# Reading a nanobody interface on a HicA toxin

The surface this nanobody covers is a stretch of β-strands, an adjoining loop and a helical flank. It belongs to a HicA family toxin from a type II toxin-antitoxin system of Myxococcota.

Target sequence: MTKKAKLLASIRNNPKDVRFDELVTVLEAVGFVRVRQSGSHAIYQHANHPLELVNLQATKDGKAKPYQVSQVIAVLDRCKLEL

Starting nanobody: QVQLVESGGGLVQAGGSLRLACIASGRTLNNYVIAWFRQAPGKEREFVAAIVWIGGLTYYGESVKGRFTISRDNAKNTVYLQMNRLKPEDTAVYFCAARDLDNTRLGSVDEYSFWGQGTQVTVSS

Co-folded model of the target and the binder:
């Protein structure tokens, strides 16, 4: 199991305690690209899933918002994106 | 809490152009995606185009890509749909809709919380 696959497994096991940079690492590893940064909003798009929008915002302590972690997990499952 | 009013529909010859407007009121749009859907008789609503208000990122349905352009006027709280090279297949009621930026599926009708009443576009051959 690769380092990024272990990271994704960790995120799935504890979605409430995920760092923003860890979530971005996984999102980029499966093919999402940051297409816009507007204020605190980082917006990601996937070339093979062009109508899936992922918006991420870090909290002040560098953690991802738990509901956005859950949304990313749902997007990965819906799109069958694996590491 | 967001009210949406469409305008600009009408009858146009195939190959022609039309510009729709969607005026939003009730609150600021910074955390919203504004989209156009269309519905032909006997068909389900189809995603046409969307714009993320903050930053202006745009998305298009495959059938309209390259022909339609979505844009916004921030000062007027208005979204435009410029429709070029219209085909009879573009005939539909066009709806403006709004959803929260934190939803993910841009083409899913059920993720849109606010809807306009629609404007008819008819493209004759």
């Amino acid at each position: 199991m690769t380092k990024k696959a272990k990271l994704l497994a960790s995120i799935r096991n504890n979605p409430k305690d995920v760092r923003f940079d860890e979530l971005v690492t996984v999102l980029e590893a499966v093919g999402f690209v940051r297409v816009r940064q507007s204020g605190s909003h980082a917006i990601y798009q996937h070339a093979n899933h062009p109508l899936e929008l992922v918006n991420l915002q870090a909290t002040k302590d560098g953690k991802a918002k738990p509901y956005q972690v859950s949304q990313v997990i749902a997007v990965l499952d819906r799109c069958k994106l694996e590491l | 809490q967001v009210q949406l009013v469409e305008s600009g529909g009408g009858l146009v010859q195939a190959g022609g152009s039309l510009r729709l407007a969607c005026i939003a009121s009730g609150r600021t749009l910074n955390n919203y995606v504004i989209a156009w859907f269309r519905q032909a008789p006997g068909k389900e609503r189809e995603f046409v185009a969307a714009i993320v208000w903050i930053g202006g990122l745009t998305y298009y349905g495959e059938s309209v890509k390259g022909r339609f352009t979505i844009s916004r006027d921030n000062a007027k709280n208005t979204v435009y749909l410029q429709m070029n090279r219209l085909k009879p297949e573009d005939t539909a009621v066009y709806f403006c809709a709004a959803r929260d930026l934190d939803n993910t599926r841009l083409g899913s009708v059920d993720e849109y919380s606010f809807w306009g009443q629609g404007t008819q576009v008819t493209v004759s051959s």

All structures and outcomes here come from computation, and none has been measured. Numbering runs sequentially along each chain, without an antibody scheme.

At the start, the binder's CDR2 lies against target V35, R36, S38 and Q45. Its CDR3 pairs backbone to backbone with target L51 and L53 and reaches target Q71 and R78. Swaps are always in the binder, and each variant is compared with the parent sequence, the best design so far.

## Variant 1

Problem: Make a call on D102I: keep, cut or indifferent?

Solution: Cut; predicted binding worsens greatly. In CDR3, D102 hydrogen-bonds to target N55, Y67 and Q68 and packs against Y67. Isoleucine retains only the backbone bond to target Q71. A branched hydrocarbon probably sits poorly among these polar groups.

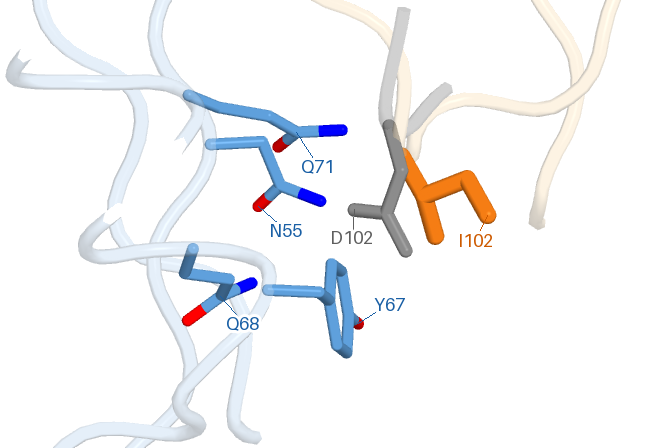
D102I beside target N55, Y67, Q68 and Q71, with the old side chain gray, the new one orange and target residues blue. Dashes in these pictures mark polar contacts in a single prediction; the text goes by what most predictions agree on, which may be fewer bonds.

## Variant 2

Problem: If the parent sequence acquires G55A, which way would binding move?

Solution: Upward, the prediction says. This CDR2 position keeps its backbone hydrogen bond to target R36 and now packs against that residue too, while binder L57 gains target I43. The methyl group plausibly fills a small gap without disturbing the backbone. G55A joins the parent sequence.

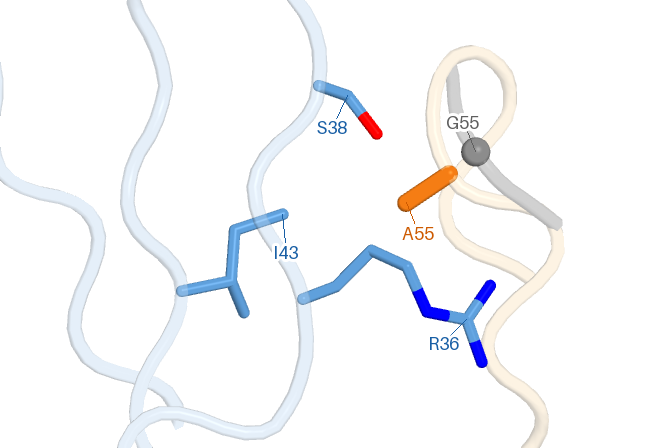
G55A with target R36, S38 and I43.

## Variant 3

Problem: How should T28N+N30D+D102T+G107N rank against the parent sequence?

Solution: Above it in predicted binding. The two CDR1 positions make no lasting contact, before or after. In CDR3, T102 gives up the aspartate's hydrogen bonds, but neighboring N103 now packs on target V54 and N55 and bonds to the N55 backbone. Binder N107 gains target L51.

The aspartate's bonds are evidently dispensable here, perhaps because N103 takes over the anchoring. No swap earns individual credit, and all four carry forward.

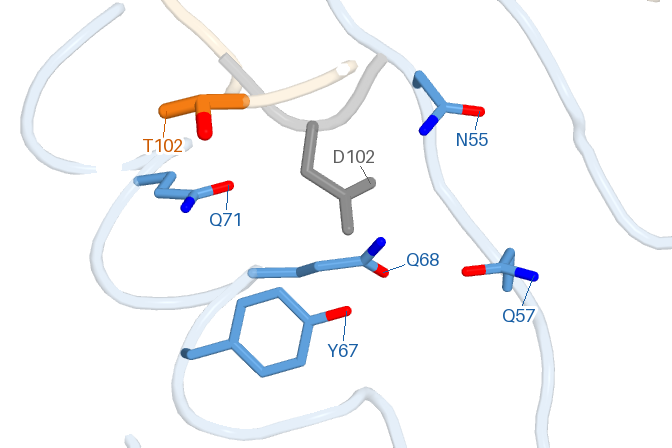
D102T with target N55, Q57, Y67, Q68 and Q71.

## Variant 4

Problem: If we make V52N+L101R+T104P+L106F, do we lose affinity?

Solution: Yes, predicted affinity falls sharply, and no reliable bound arrangement emerges. In the parent sequence, V52 grazes target I43, L101 rests on target N55, and T104 and L106 pair with the backbone of target L53 and L51. Proline lacks a backbone NH and could break that pairing, though any of the four may contribute.

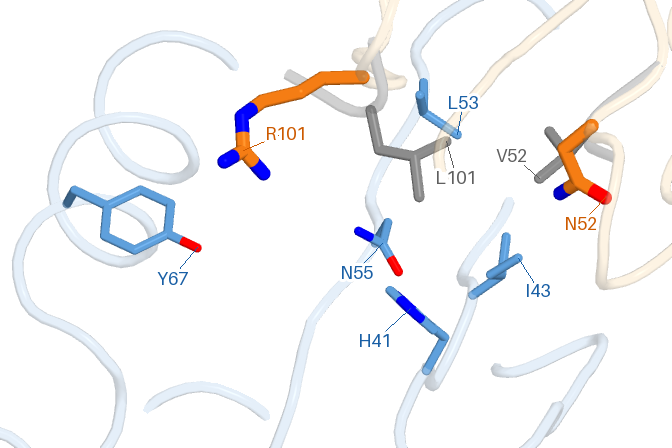
L101R and V52N laid onto the parent's pose, with target H41, I43, L53, N55 and Y67.

## Variant 5

Problem: Is N103R one to keep, cut or shrug at?

Solution: Cut; modelled binding worsens. Binder N103 packs on target V54, N55 and Q71 and hydrogen-bonds to the last two. Arginine only brushes target L53 and Q71. Asparagine's short amide seems to reach partners that a long, charged chain misses.

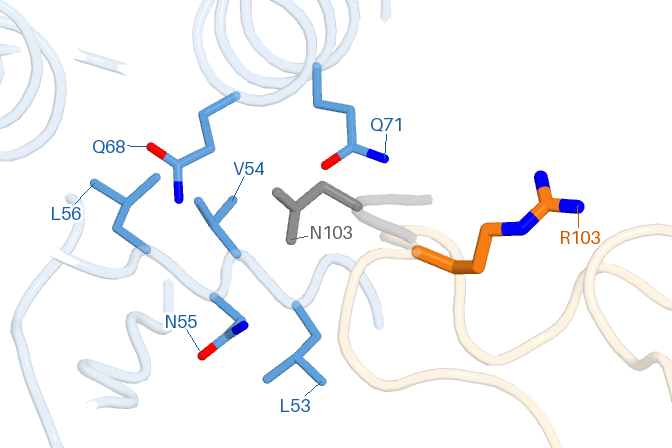
N103R with target L53, V54, N55, L56, Q68 and Q71.

## Variant 6

Problem: Suppose the parent sequence takes G56R+L57Y+L106F+N107S. Where does binding go?

Solution: Steeply downward in the prediction, with no trustworthy complex. Beforehand, G56 skims target R36, L57 covers target V35, R36 and I43, and L106 and N107 rest on target L51. Both CDR2 and CDR3 change at once, so the cause is unresolved.

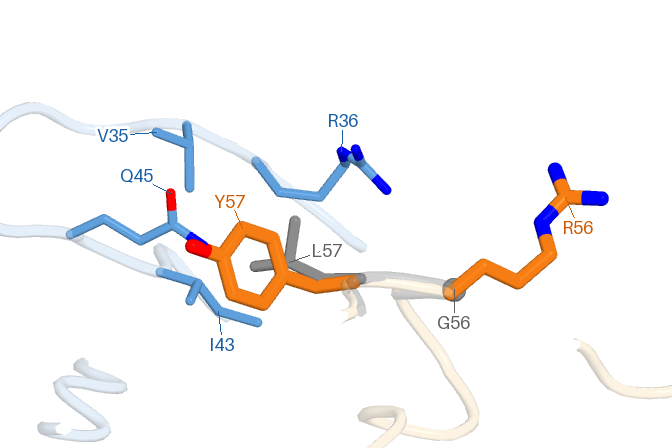
L57Y and G56R laid onto the parent's pose, with target V35, R36, I43 and Q45.

## Variant 7

Problem: Where does I54N+G56E+R105M+L106F stand relative to the parent sequence?

Solution: Far below it in predicted binding, and its placement is uncertain. The swaps remove I54, which packs on target S38 and H41, and R105, which forms a salt bridge with target E52. L106F recurs in a third variant without a dependable pose. Its ring may crowd target L51 and L53, but it is never tested alone.

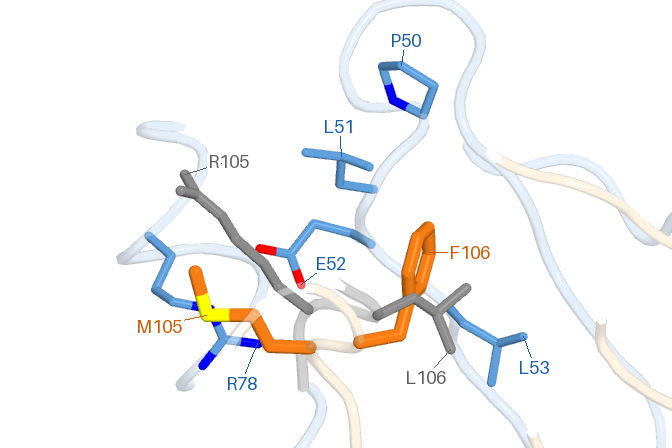
R105M and L106F with target P50, L51, E52, L53 and R78.

## Variant 8

Problem: Does A55G+Y59F+L101G+T102S cost affinity?

Solution: Yes, a great deal of predicted affinity. Binder position 55 stops packing on target R36, position 59 loosens from target Q45, and position 101 slips off target N55. S102 is as peripheral as T102. Every swap removes atoms, and the thinner packing probably adds up.

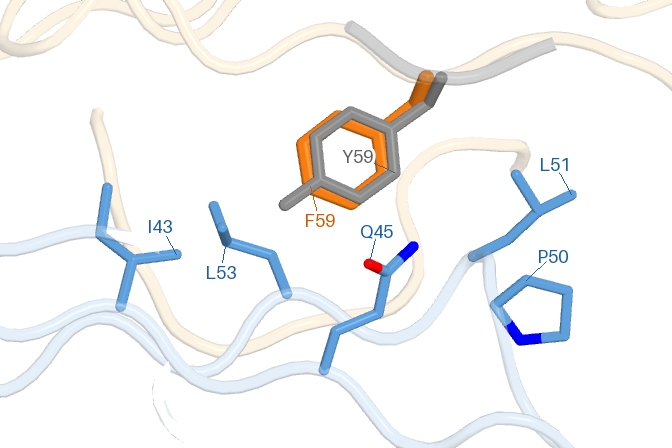
Y59F with target I43, Q45, P50, L51 and L53.

## Variant 9

Problem: What is your call on G56Y+N103Q+N107Y?

Solution: Cut; computed binding worsens. Y56 still only skims target R36. Y107 adds a hydrogen bond to target E52, but binder R105 loses its salt bridge there. Q103 drops the asparagine's hydrogen bonds, suggesting that the same amide on a longer stalk misses its partners.

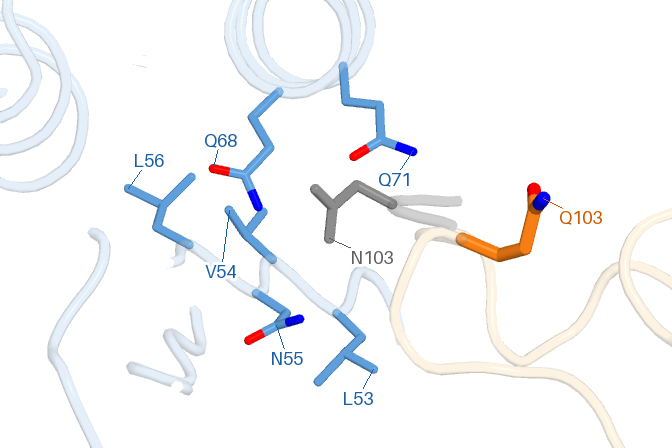
N103Q with target L53, V54, N55, L56, Q68 and Q71.

## Variant 10

Problem: With G56A+T58A+N103P, in which direction would binding move?

Solution: Downward, most likely. Binder positions 56 and 58 have little target contact to lose. P103 still packs on target V54 and Q71 but makes none of the asparagine's hydrogen bonds, a plausible source of the predicted decline.

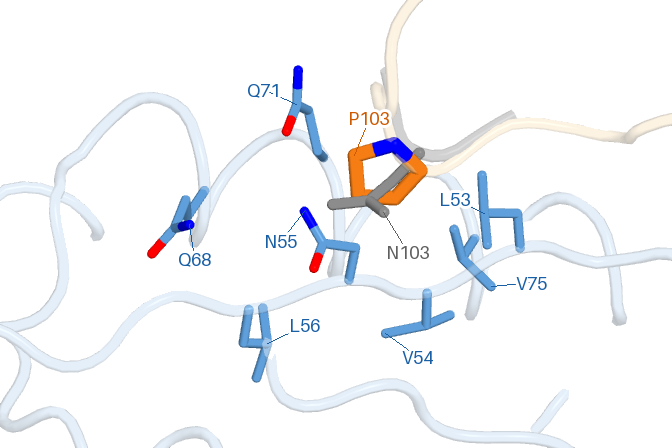
N103P with target L53, V54, N55, L56, Q68, Q71 and V75.

## Variant 11

Problem: Rank A55Y+N103K+R105Q+L106V against the parent sequence.

Solution: About level in predicted binding, so the parent sequence stays. K103 loses the asparagine's bonds and Q105 loses the salt bridge to target E52, while V106 preserves the leucine's contacts. Y55 trades its backbone bond for broader packing on target R36, S38 and I43, and binder Y59 bonds to target Q45.

Gains may offset losses. Glutamine also removes a positive charge from beside target R78.

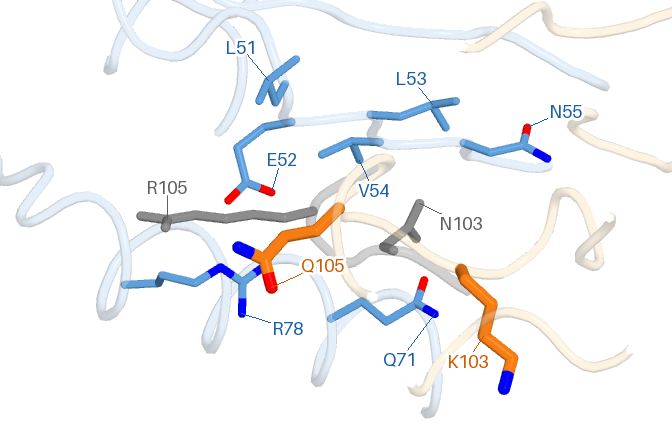
N103K and R105Q with target L51, E52, L53, V54, N55, Q71 and R78.

## Variant 12

Problem: If we make A55G+T58Q+N103A+D110E, is affinity lost?

Solution: Yes, modelled affinity drops heavily. G55 gives up packing on target R36, and A103 gives up the bonds to target N55 and Q71. Neither Q58 nor E110 holds a steady contact. Weakening both binder loops together probably explains the fall.

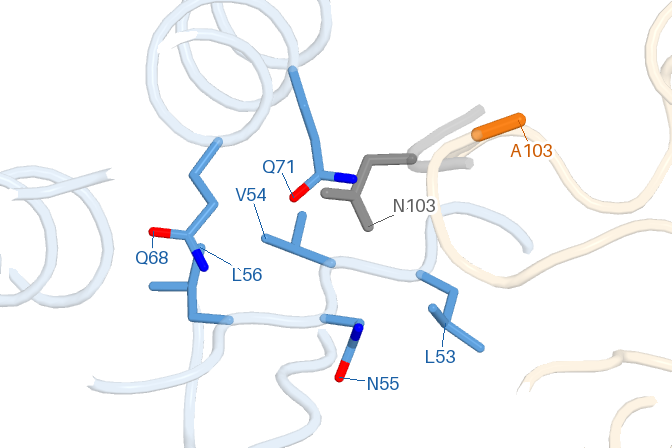
N103A with target L53, V54, N55, L56, Q68 and Q71.

## Variant 13

Problem: Keep, cut or indifferent on N31D+A55G+N103R?

Solution: Cut; predicted binding is far worse. In CDR1, position 31 grazes target H41 either way. G55 loses packing on target R36, and R103 again misses the asparagine's partners. The fall exceeds that of N103R alone, consistent with alanine's earlier advantage at 55.

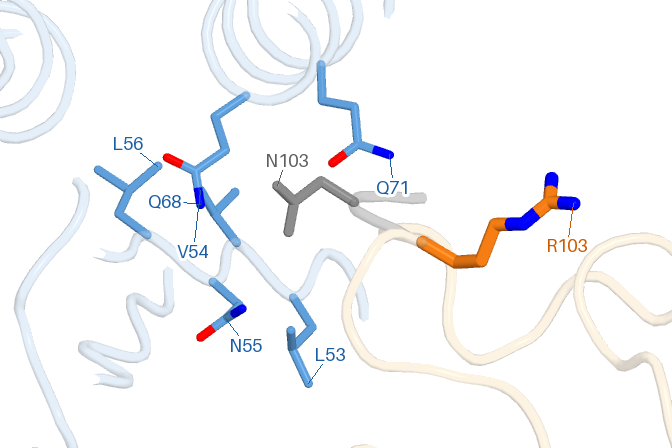
N103R with target L53, V54, N55, L56, Q68 and Q71.

## Variant 14

Problem: Imagine the parent sequence with N31L+Y59F+L106P. Which way does binding shift?

Solution: Far downward, by prediction. L31 stays marginal, and F59 adds packing on target L51 and L53. However, P106 loses the backbone bond to target L51 and the packing on L53, and framework F47 leaves L51. Broken backbone pairing is the likeliest cause.

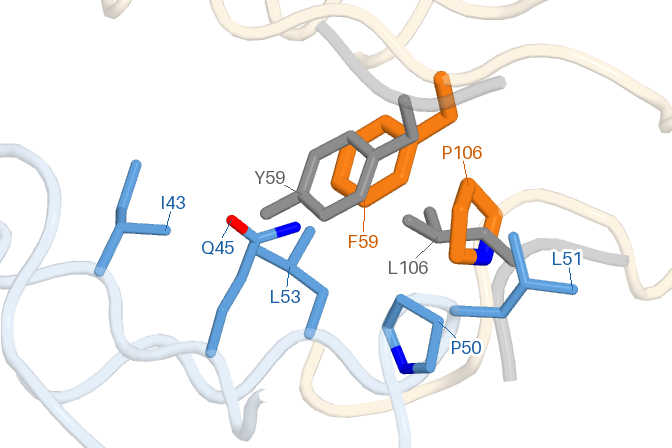
Y59F and L106P with target I43, Q45, P50, L51 and L53.

## Variant 15

Problem: How does G56P+R99S+L101G compare with the parent sequence?

Solution: It ranks far below in computed binding. G101 leaves target N55, S99 loses a faint touch on target L53, and binder R105 loses its salt bridge. P56 still skims target R36. These modest contact changes do not fully explain the drop; altered loop shapes may contribute.

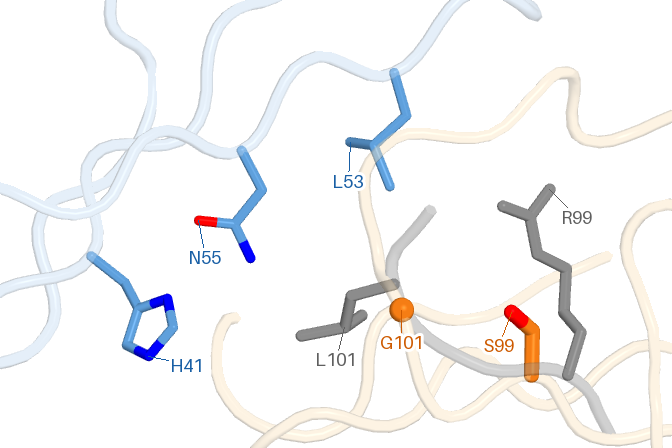
L101G and R99S with target H41, L53 and N55.

## Variant 16

Problem: Would A55H lower affinity?

Solution: Yes, predicted affinity falls sharply. Histidine packs on target R36, S38 and I43 but loses the backbone bond to R36, and binder I54 leaves target S38. That bond may matter more than the added surface. Tyrosine makes the same trade in level variant 11, where other swaps might compensate, so bulk alone is not an established cause.

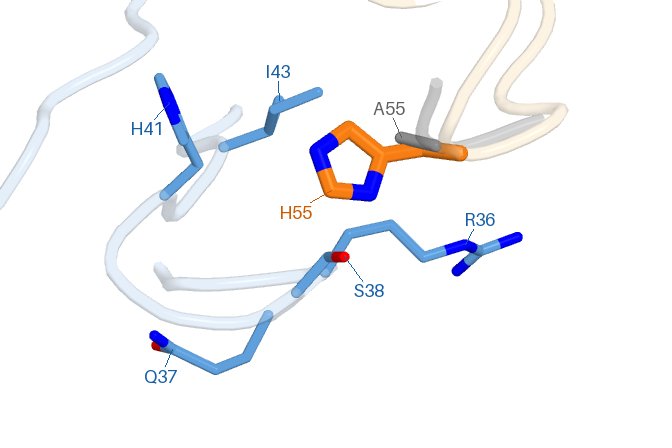
A55H with target R36, Q37, S38, H41 and I43.

## Variant 17

Problem: Give a verdict on Y59W+R99W+T104I+L106A.

Solution: Cut; predicted binding worsens greatly, and no convincing pose remains. Large rings replace residues near target Q45 and L53, and both binder residues that pair with the target backbone change. Alanine would cover target L51 and L53 less well than leucine, but blame cannot be assigned.

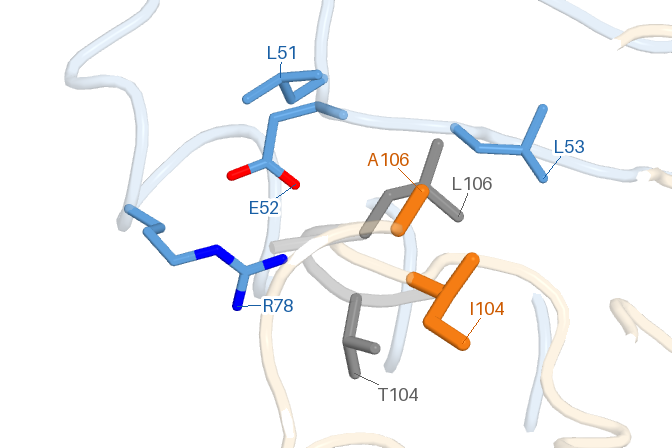
T104I and L106A with target L51, E52, L53 and R78.

## Variant 18

Problem: If the parent sequence gains N31D+L57Y+D110E, where would binding head?

Solution: Upward, according to the prediction. Y57 keeps the leucine's packing on target V35, R36 and I43, and adds packing and a hydrogen bond with target Q45. Binder I54 gains a backbone bond to target S38, although A55 stops packing on target R36.

D31 and E110 make no steady contact, so tyrosine is the probable, though unisolated, contributor. Its presence in variant 6 shows how a group's result can mislead about one swap. All three carry forward.

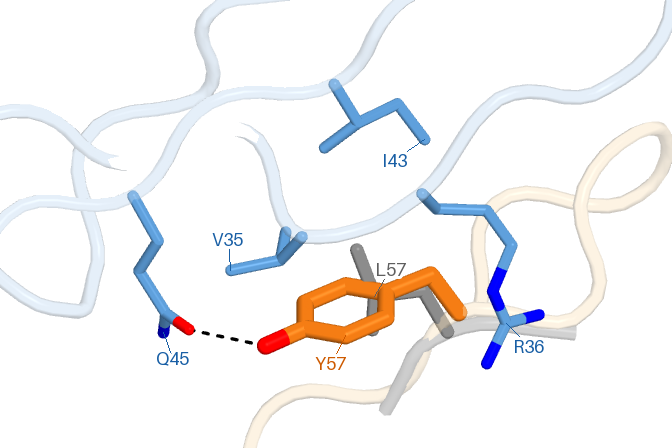
L57Y with target V35, R36, I43 and Q45.

## The resulting design

Variant 18 is the best overall, predicted to bind far better than the start, with a confidently modelled interface. It carries T28N+N30D+N31D+G55A+L57Y+D102T+G107N+D110E.

Final nanobody: QVQLVESGGGLVQAGGSLRLACIASGRNLDDYVIAWFRQAPGKEREFVAAIVWIAGYTYYGESVKGRFTISRDNAKNTVYLQMNRLKPEDTAVYFCAARDLTNTRLNSVEEYSFWGQGTQVTVSS

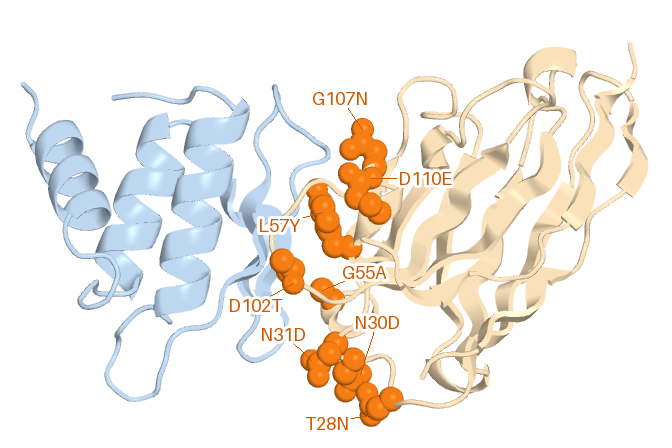
The whole final complex, with the target pale blue, the binder pale orange and side chains that differ from the start as orange spheres.

## What this target wants

On the target's strands, the predictions favor alanine at binder 55, with its backbone bonded to target R36. They also favor a design with tyrosine at 57, whose ring covers target V35, R36 and I43 and which hydrogen-bonds to target Q45. Binder V52 and I54 add hydrophobic contact with target I43 and H41.

Along the target's loop, they favor backbone pairing from binder 104 and 106 to target L53 and L51. Position 106 suits an aliphatic side chain, leucine or possibly valine, while binder F47, Y59 and N107 surround target L51. Toward the helix, they favor asparagine at binder 103, a short amide bonding to target N55 and Q71. Binder R105 lies between target E52 and R78, but its salt bridge is absent from the final model.

The single swaps argue against isoleucine at binder 102, arginine at 103 and histidine at 55. With less certainty, the grouped swaps argue against proline at 104 or 106, phenylalanine at 106, and glycine at 55 or 101.